The target is an Archease domain-containing protein from Allomuricauda.

Target sequence: MTGLIQHKVGNEIKVLAPTLGKLFKDNLGAMNDILKERACDKVTHFDCLMRLEVAASNTNDLLVNFLSGILELSFEQKALFCNVYFSELTEKKVVVQLFGIWRGPLNGSIKISCDNAYVKKNGDNIWESQILFDF

Starting binder: HLRFRVEGRILFVESEDGEVLLEILIQMPPEQQRVYVSWEADGDEYAATIERRGDRLAFVEAINLDTGVVYPAQ

Predicted complex (target, then binder):
């Protein structure tokens, strides 16, 4: 087997949160900061509202689908979805309203990696996730 | 329960008794017909939908983003 050397240097983002909703919000916050640094800081007025519904067979894939869906919407709408309302959030399903601001340009090089990604509830009943953002 | 009204470009957040709790300046570009205004109160986050109706701004609804409670226009 030839050695495959991966030269990408991405940000592994680790999140600890007391609830699944906070876990998802904090991962979104990290992604938004990569899309446009500090653009969501102190935002109080939003330009658009979008609905996203995603599901998965496990919570790790659910988080990835959530972030990927919003990333796609951000490029489609030229918007950062800085805040959310979860009308449904379980370990396998998200229905969310996304509050967005029109901001451009966004970092078009961002990719979400499933490699070594996880979501778990640790021994202290704290949600923990790790997602690699390659950009 | 909270009450909401818009006068001019100010969103007033009021108690049930009519006490003004917050005054929030609404910033909406002239070409934009709708804006969503957010704030934090008592550890919860809220958002209000504001629409342009002619030359005036109108309150449509608010929602507590942490609980899902909806406050429709009166």
């Amino acid at each position: 087997m030839t050695g495959l050397i991966q030269h990408k240097v991405g940000n592994e983002i680790k999140v600890l949160a007391p609830t699944l909703g906070k876990l998802f919000k904090d991962n979104l916050g990290a992604m938004n900061d990569i899309l446009k640094e500090r653009a969501c800081d102190k935002v109080t007025h939003f330009d658009c509202l979008m609905r996203l519904e995603v599901a998965a067979s496990n919570t790790n894939d659910l988080l990835v689908n959530f972030l990927s869906g919003i990333l796609e919407l951000s490029f489609e709408q030229k918007a950062l979805f800085c805040n959310v309302y979860f009308s449904e959030l379980t370990e396998k399903k998200v229905v969310v309203q996304l509050f967005g601001i029109w901001r451009g340009p966004l970092n078009g090089s961002i990719k979400i990696s499933c490699d070594n990604a996880y979501v778990k509830k640790n021994g202290d009943n704290i949600w923990e996730s790790q997602i690699l953002f390659d950009f | 329960h909270l009450r909401f009204r818009v006068e001019g470009r100010i969103l007033f957040v009021e108690s049930e008794d009519g006490e003004v709790l917050l005054e929030i300046l609404i910033q909406m570009p002239p070409e934009q017909q709708r804006v969503y205004v957010s704030w934090e109160a008592d550890g919860d986050e809220y958002a209000a939908t504001i629409e342009r109706r002619g030359d005036r701004l109108a309150f449509v609804e608010a929602i507590n983003l942490d609980t899902g409670v909806v406050y429709p226009a009166q």

Every structure and outcome here is computed rather than measured, with each effect resting on how a prediction rates the interface.

The first step makes three replacements in the binder: Q to M at position 27, A to E at 47 and I to M at 63. Q27, in a loop, packs against target H45 and shares a backbone hydrogen bond with it, while the strand residues A47 and I63 rest on target F99 and Y85. Relative to the starting design, the trio makes the predicted interaction much weaker. No reliable binding mode emerges. A charge beside F99 is a plausible cause, but the step does not separate the three.

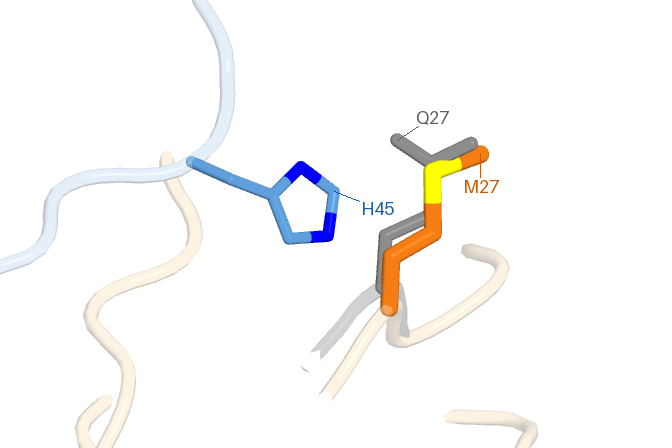
Q27M beside target H45, overlaid on the earlier pose, with the old side chain gray, the new one orange and target residues blue. The close-ups each come from a single predicted structure, whose polar contacts are dashed; some don't hold up in repeat predictions, and the text doesn't count them.

Next is E to M at position 14, a strand site with no consistent target contact. Computed binding is higher, and this design becomes the incumbent, the best so far, on which further steps build. M14 makes no consistent contact either, so the contacts leave the gain unexplained.

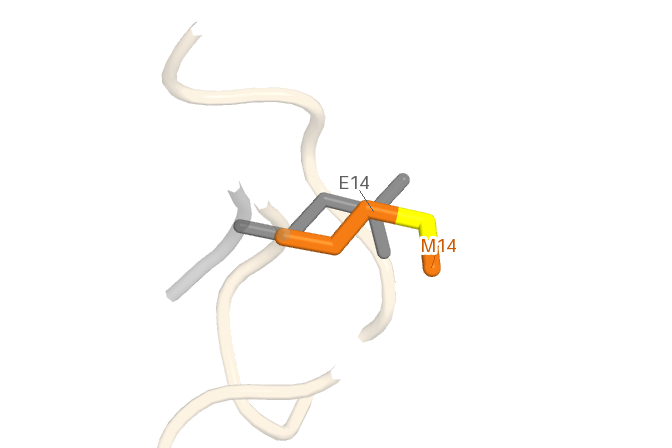
E14M, with no target residue near enough to draw.

The third step tries Y to L at position 36. Y36 pairs its strand backbone with target F46 and lies against target F46, D47, C48, L49 and F99. Predicted binding deteriorates sharply against the incumbent. The binder has no dependable placement, probably because leucine cannot reproduce tyrosine's fit across this broad patch.

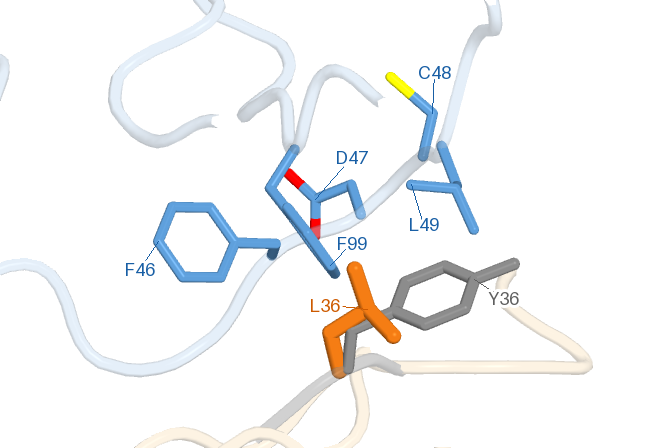
Y36L overlaid on the earlier pose, with target F46, D47, C48, L49 and F99.

L to P at position 25 alters a strand residue with a backbone hydrogen bond to target H45. The modelled interaction is neither stronger nor weaker, and the incumbent stays. P25 keeps the bond. Proline has no backbone NH, so the bond presumably uses the carbonyl, which is available with either side chain.

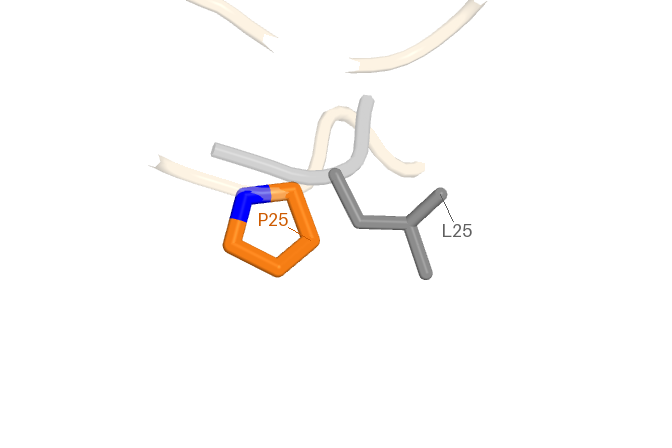
L25P, with no target residue close enough to show.

Y to F at position 36 removes only the hydroxyl from the ring lying on target F46 through L49 and F99. Expected binding is far lower. The complex cannot be placed with confidence, so an aromatic ring alone seems insufficient. The hydroxyl may supply fit or a polar interaction, although the contacts show no hydrogen bond for it.

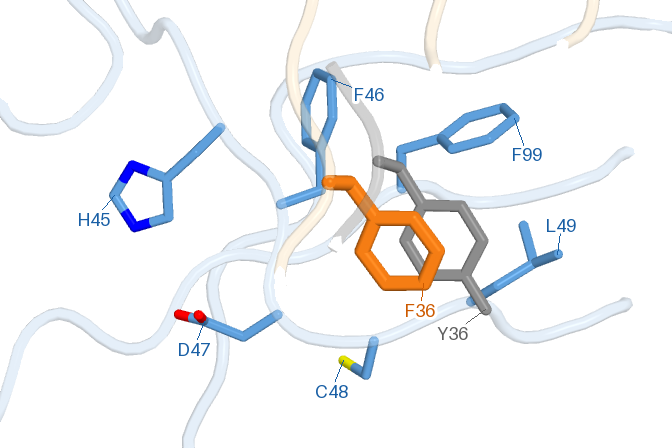
Y36F among target H45, F46, D47, C48, L49 and F99.

The sixth step combines Y to H at position 36, A to Q at 47 and L to I at 65. All three original residues touch target F99; Y36 also covers target F46 through L49, and the loop residue L65 reaches target Y85. Computed binding falls steeply. No credible pose remains. Two polar side chains may suit the hydrophobic surroundings of F99 poorly, though no single replacement can be blamed.

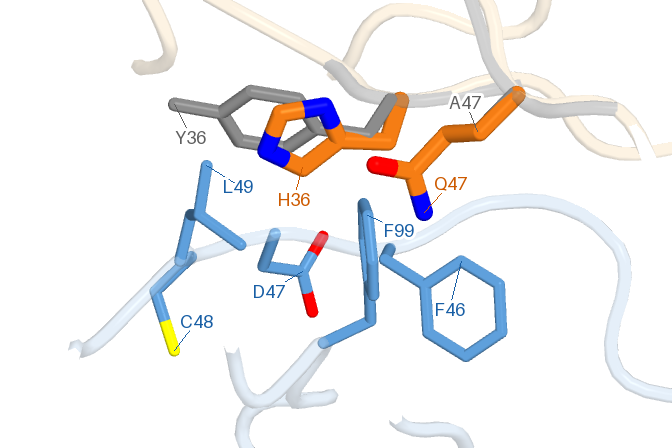
Y36H and A47Q on the earlier pose, near target F46, D47, C48, L49 and F99.

A to E at position 47 now comes alone, changing the methyl group that rests on target F99. It makes the predicted interaction much weaker than the incumbent's. The binding mode becomes uncertain, likely because a carboxylate pressed against a phenyl ring sheds water without gaining a partner. This replacement could by itself account for the first step's result.

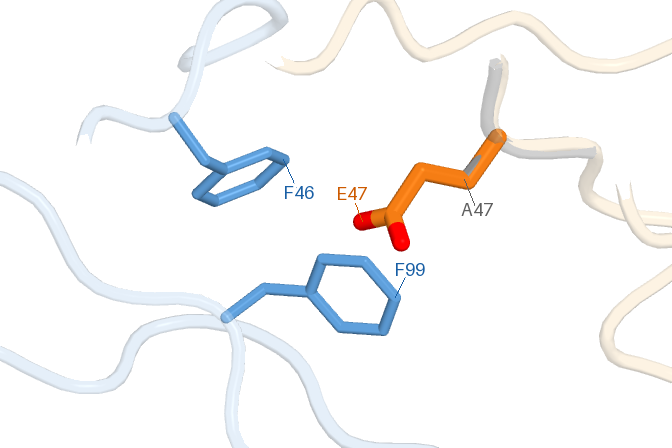
A47E overlaid on the earlier pose, with target F46 and F99.

The next step brings I to Q at position 26, V to M at 35 and A to V at 47. I26, in a loop, grazes target H45, the strand residue V35 packs against it, and A47 meets target F99. Modelled binding is far lower. Each new residue keeps its predecessor's contact, but the unchanged binder Q27 loses both its hydrogen bond and its packing with H45. The replacements at 26 and 35 are near that histidine and may disturb the fit around it.

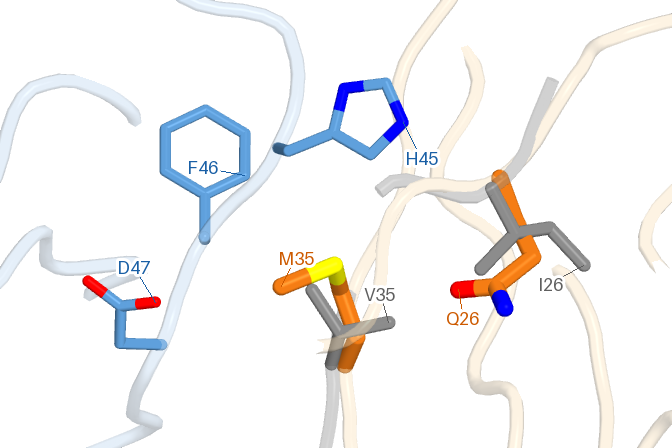
V35M and I26Q near target H45, F46 and D47.

V to K at position 37 changes another strand residue that packs against target H45. Relative to the incumbent, expected binding deteriorates severely. The prediction finds no trustworthy arrangement. A long, charged lysine is probably a poor substitute for a compact valine that both favors a strand and supports the histidine ring.

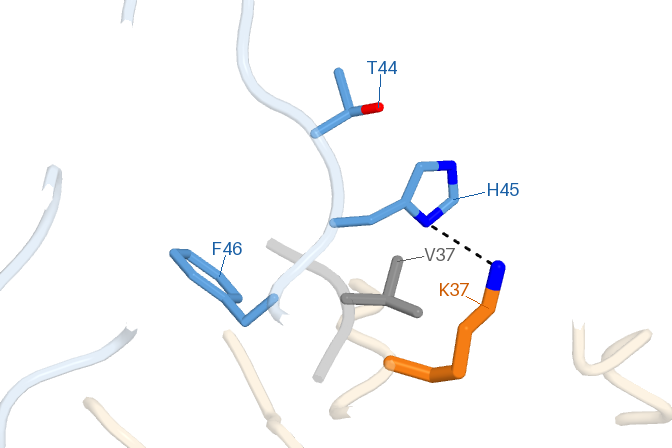
V37K beside target T44, H45 and F46.

The tenth step joins Q to K at position 27, Y to L at 36 and S to D at 38. Q27 holds target H45, Y36 spans target F46 through L49 and F99, and S38 pairs its backbone with target T44. Together they make the computed interaction much weaker. There is no reliable pose to inspect. Leucine at 36 does as much alone, so little can be learned about the other two.

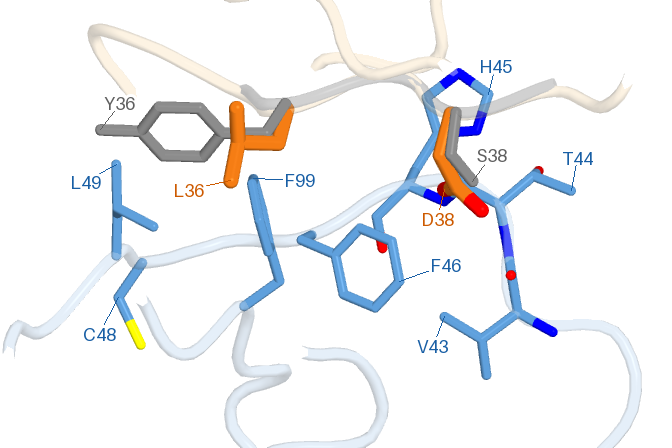
Y36L and S38D on the earlier pose, with target V43, T44, H45, F46, C48, L49 and F99.

Another trio follows: V to N at position 35, Y to L at 36 and A to L at 47. V35 touches target H45, Y36 lies on its broad patch, and A47 shares target F99 with it. Predicted binding is much lower. The binder again has no settled placement. Losing the tyrosine is explanation enough, which leaves N35 and L47 unjudged.

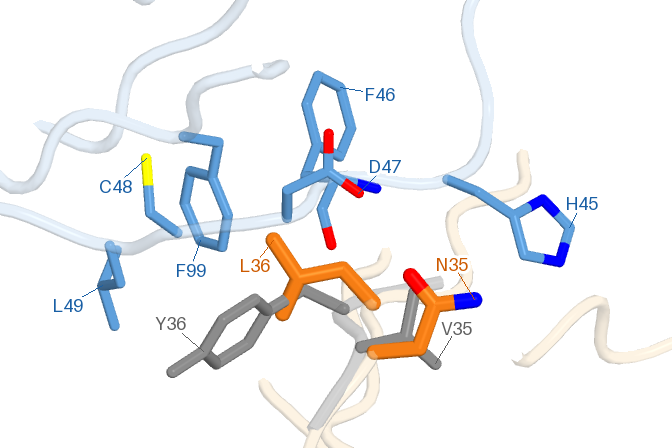
Y36L and V35N on the earlier pose, with target H45, F46, D47, C48, L49 and F99.

The twelfth step changes three loop residues: I to H at position 26, Q to W at 27 and Q to N at 32. I26 brushes target H45, Q27 packs against it and bonds to it, and Q32 hydrogen-bonds to target D47. Modelled binding worsens greatly. No convincing complex forms. Tryptophan may crowd H45, or the shorter asparagine may fall short of D47, but their effects cannot be separated.

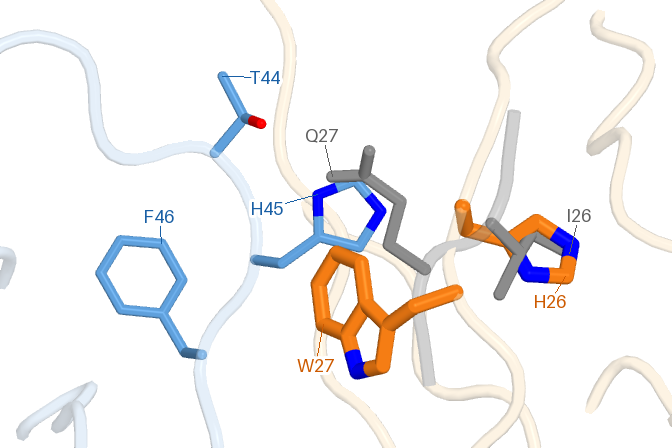
Q27W and I26H on the earlier pose, near target T44, H45 and F46.

Next come R to S at position 34, V to I at 35 and E to I at 45, all in strands. R34 only skims target D47, V35 packs against target H45, and binder E45 hydrogen-bonds to target N83. The set makes the expected interaction far weaker. The pose is uncertain. Isoleucine cannot make glutamate's side-chain hydrogen bonds, and serine removes a positive charge near D47, so lost polar interactions are one possible cause.

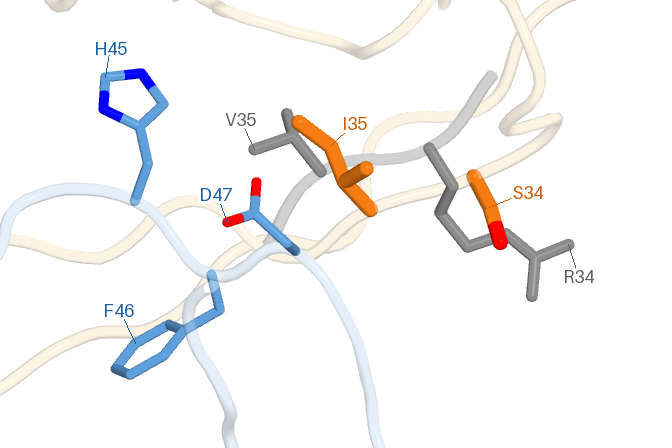
V35I and R34S near target H45, F46 and D47.

A to V at position 47 is tried alone, enlarging the side chain on target F99. Computed binding is higher, and the replacement joins M14 in a new incumbent. V47 still packs against F99, probably covering the ring more fully while staying nonpolar and well suited to a strand. This points to the replacements at 26 and 35, or the combination, as the trouble in the eighth step.

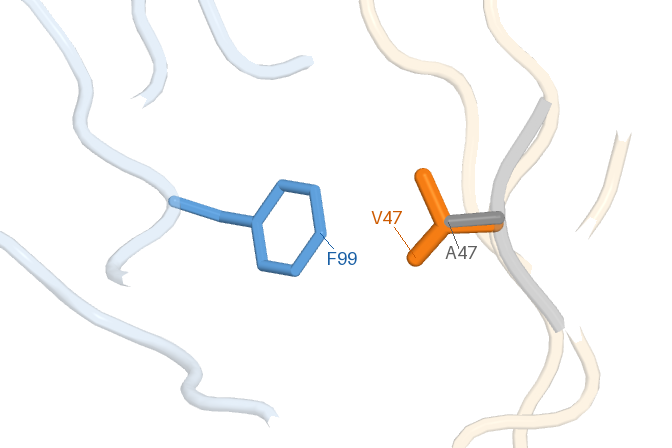
A47V beside target F99.

The fifteenth step combines Q to K at position 27, S to L at 38 and I to L at 63. Q27 packs against and bonds to target H45, and I63 rests on target Y85. S38 pairs with the backbone of target T44 and makes a further hydrogen bond to it. Predicted binding improves, and all three enter the incumbent. K27 and L63 keep their predecessors' contacts, while binder L65 loses touch with Y85. L38 gives up serine's extra bond, retains the backbone pairing and now packs against target T44 and F46. That added hydrophobic contact is a likely contributor, though no variant isolates it.

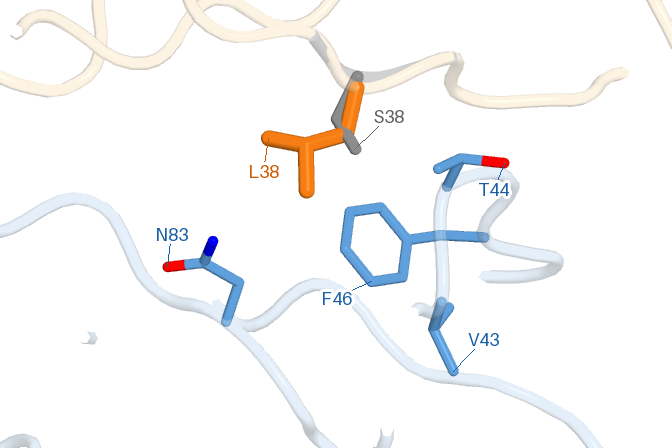
S38L with target V43, T44, F46 and N83.

G to Y at position 68 changes a strand residue in faint contact with target Y85. It makes the modelled interaction much weaker than the incumbent's. No dependable pose survives. The large ring may collide with Y85, or the binder may need a backbone shape that glycine adopts most easily.

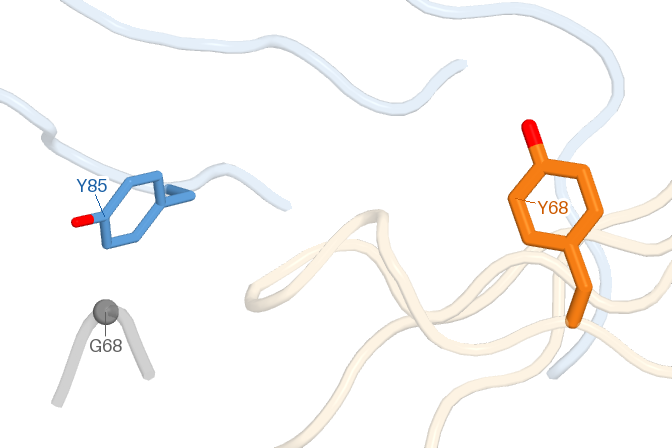
G68Y overlaid on the earlier pose, beside target Y85.

L to M at position 38 changes the residue that pairs with target T44 and packs against target T44 and F46. Expected binding is about steady, so the incumbent keeps its leucine. M38 makes the same contacts, and binder L65 regains target Y85. Either hydrophobic side chain appears to fill this site adequately.

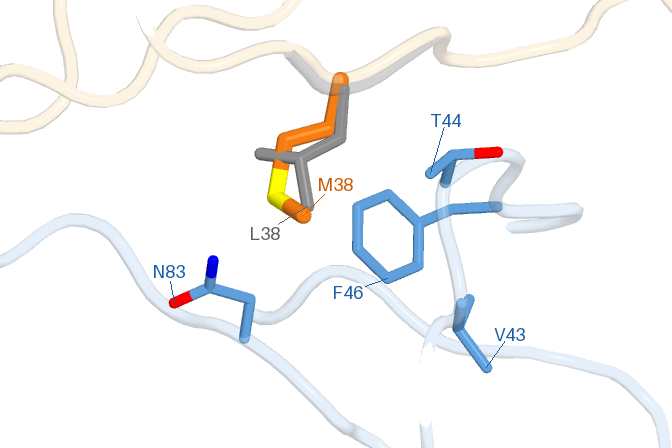
L38M with target V43, T44, F46 and N83.

The best design overall comes from the fifteenth step. It carries M14, K27, L38, V47 and L63, has a confidently modelled interface, and is predicted to bind far better than the starting design.

Final binder: HLRFRVEGRILFVMSEDGEVLLEILIKMPPEQQRVYVLWEADGDEYVATIERRGDRLAFVEALNLDTGVVYPAQ

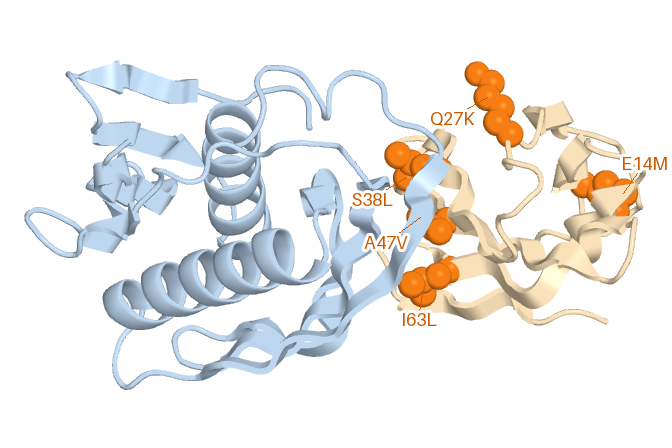
The final complex, with the target pale blue, the binder pale orange and side chains that differ from the start as orange spheres.

The predictions favor a binder that pairs a strand with target T44 and F46, through the backbones of positions 38 and 36, and covers the neighboring hydrophobic surface. Position 36 calls for tyrosine, with even phenylalanine falling far short. Position 38 suits leucine or methionine. Target F99 prefers a compact nonpolar residue at 47, valine over alanine, and is also touched by binder L65, while leucine or isoleucine at 63 covers target Y85.

Around target H45, the favored designs keep valines at 35 and 37, glutamine or lysine at 27, and backbone hydrogen bonds from 25 and 27. The best design also retains the hydrogen bonds from binder Q32 to target D47 and from binder E45 to target N83, neither tested alone; its Q32 packs against target W102 as well. Methionine at 14 helps for reasons the contacts do not show. The predictions argue against replacing Y36, putting glutamate at 47 or lysine at 37, and exchanging G68 for a bulky ring.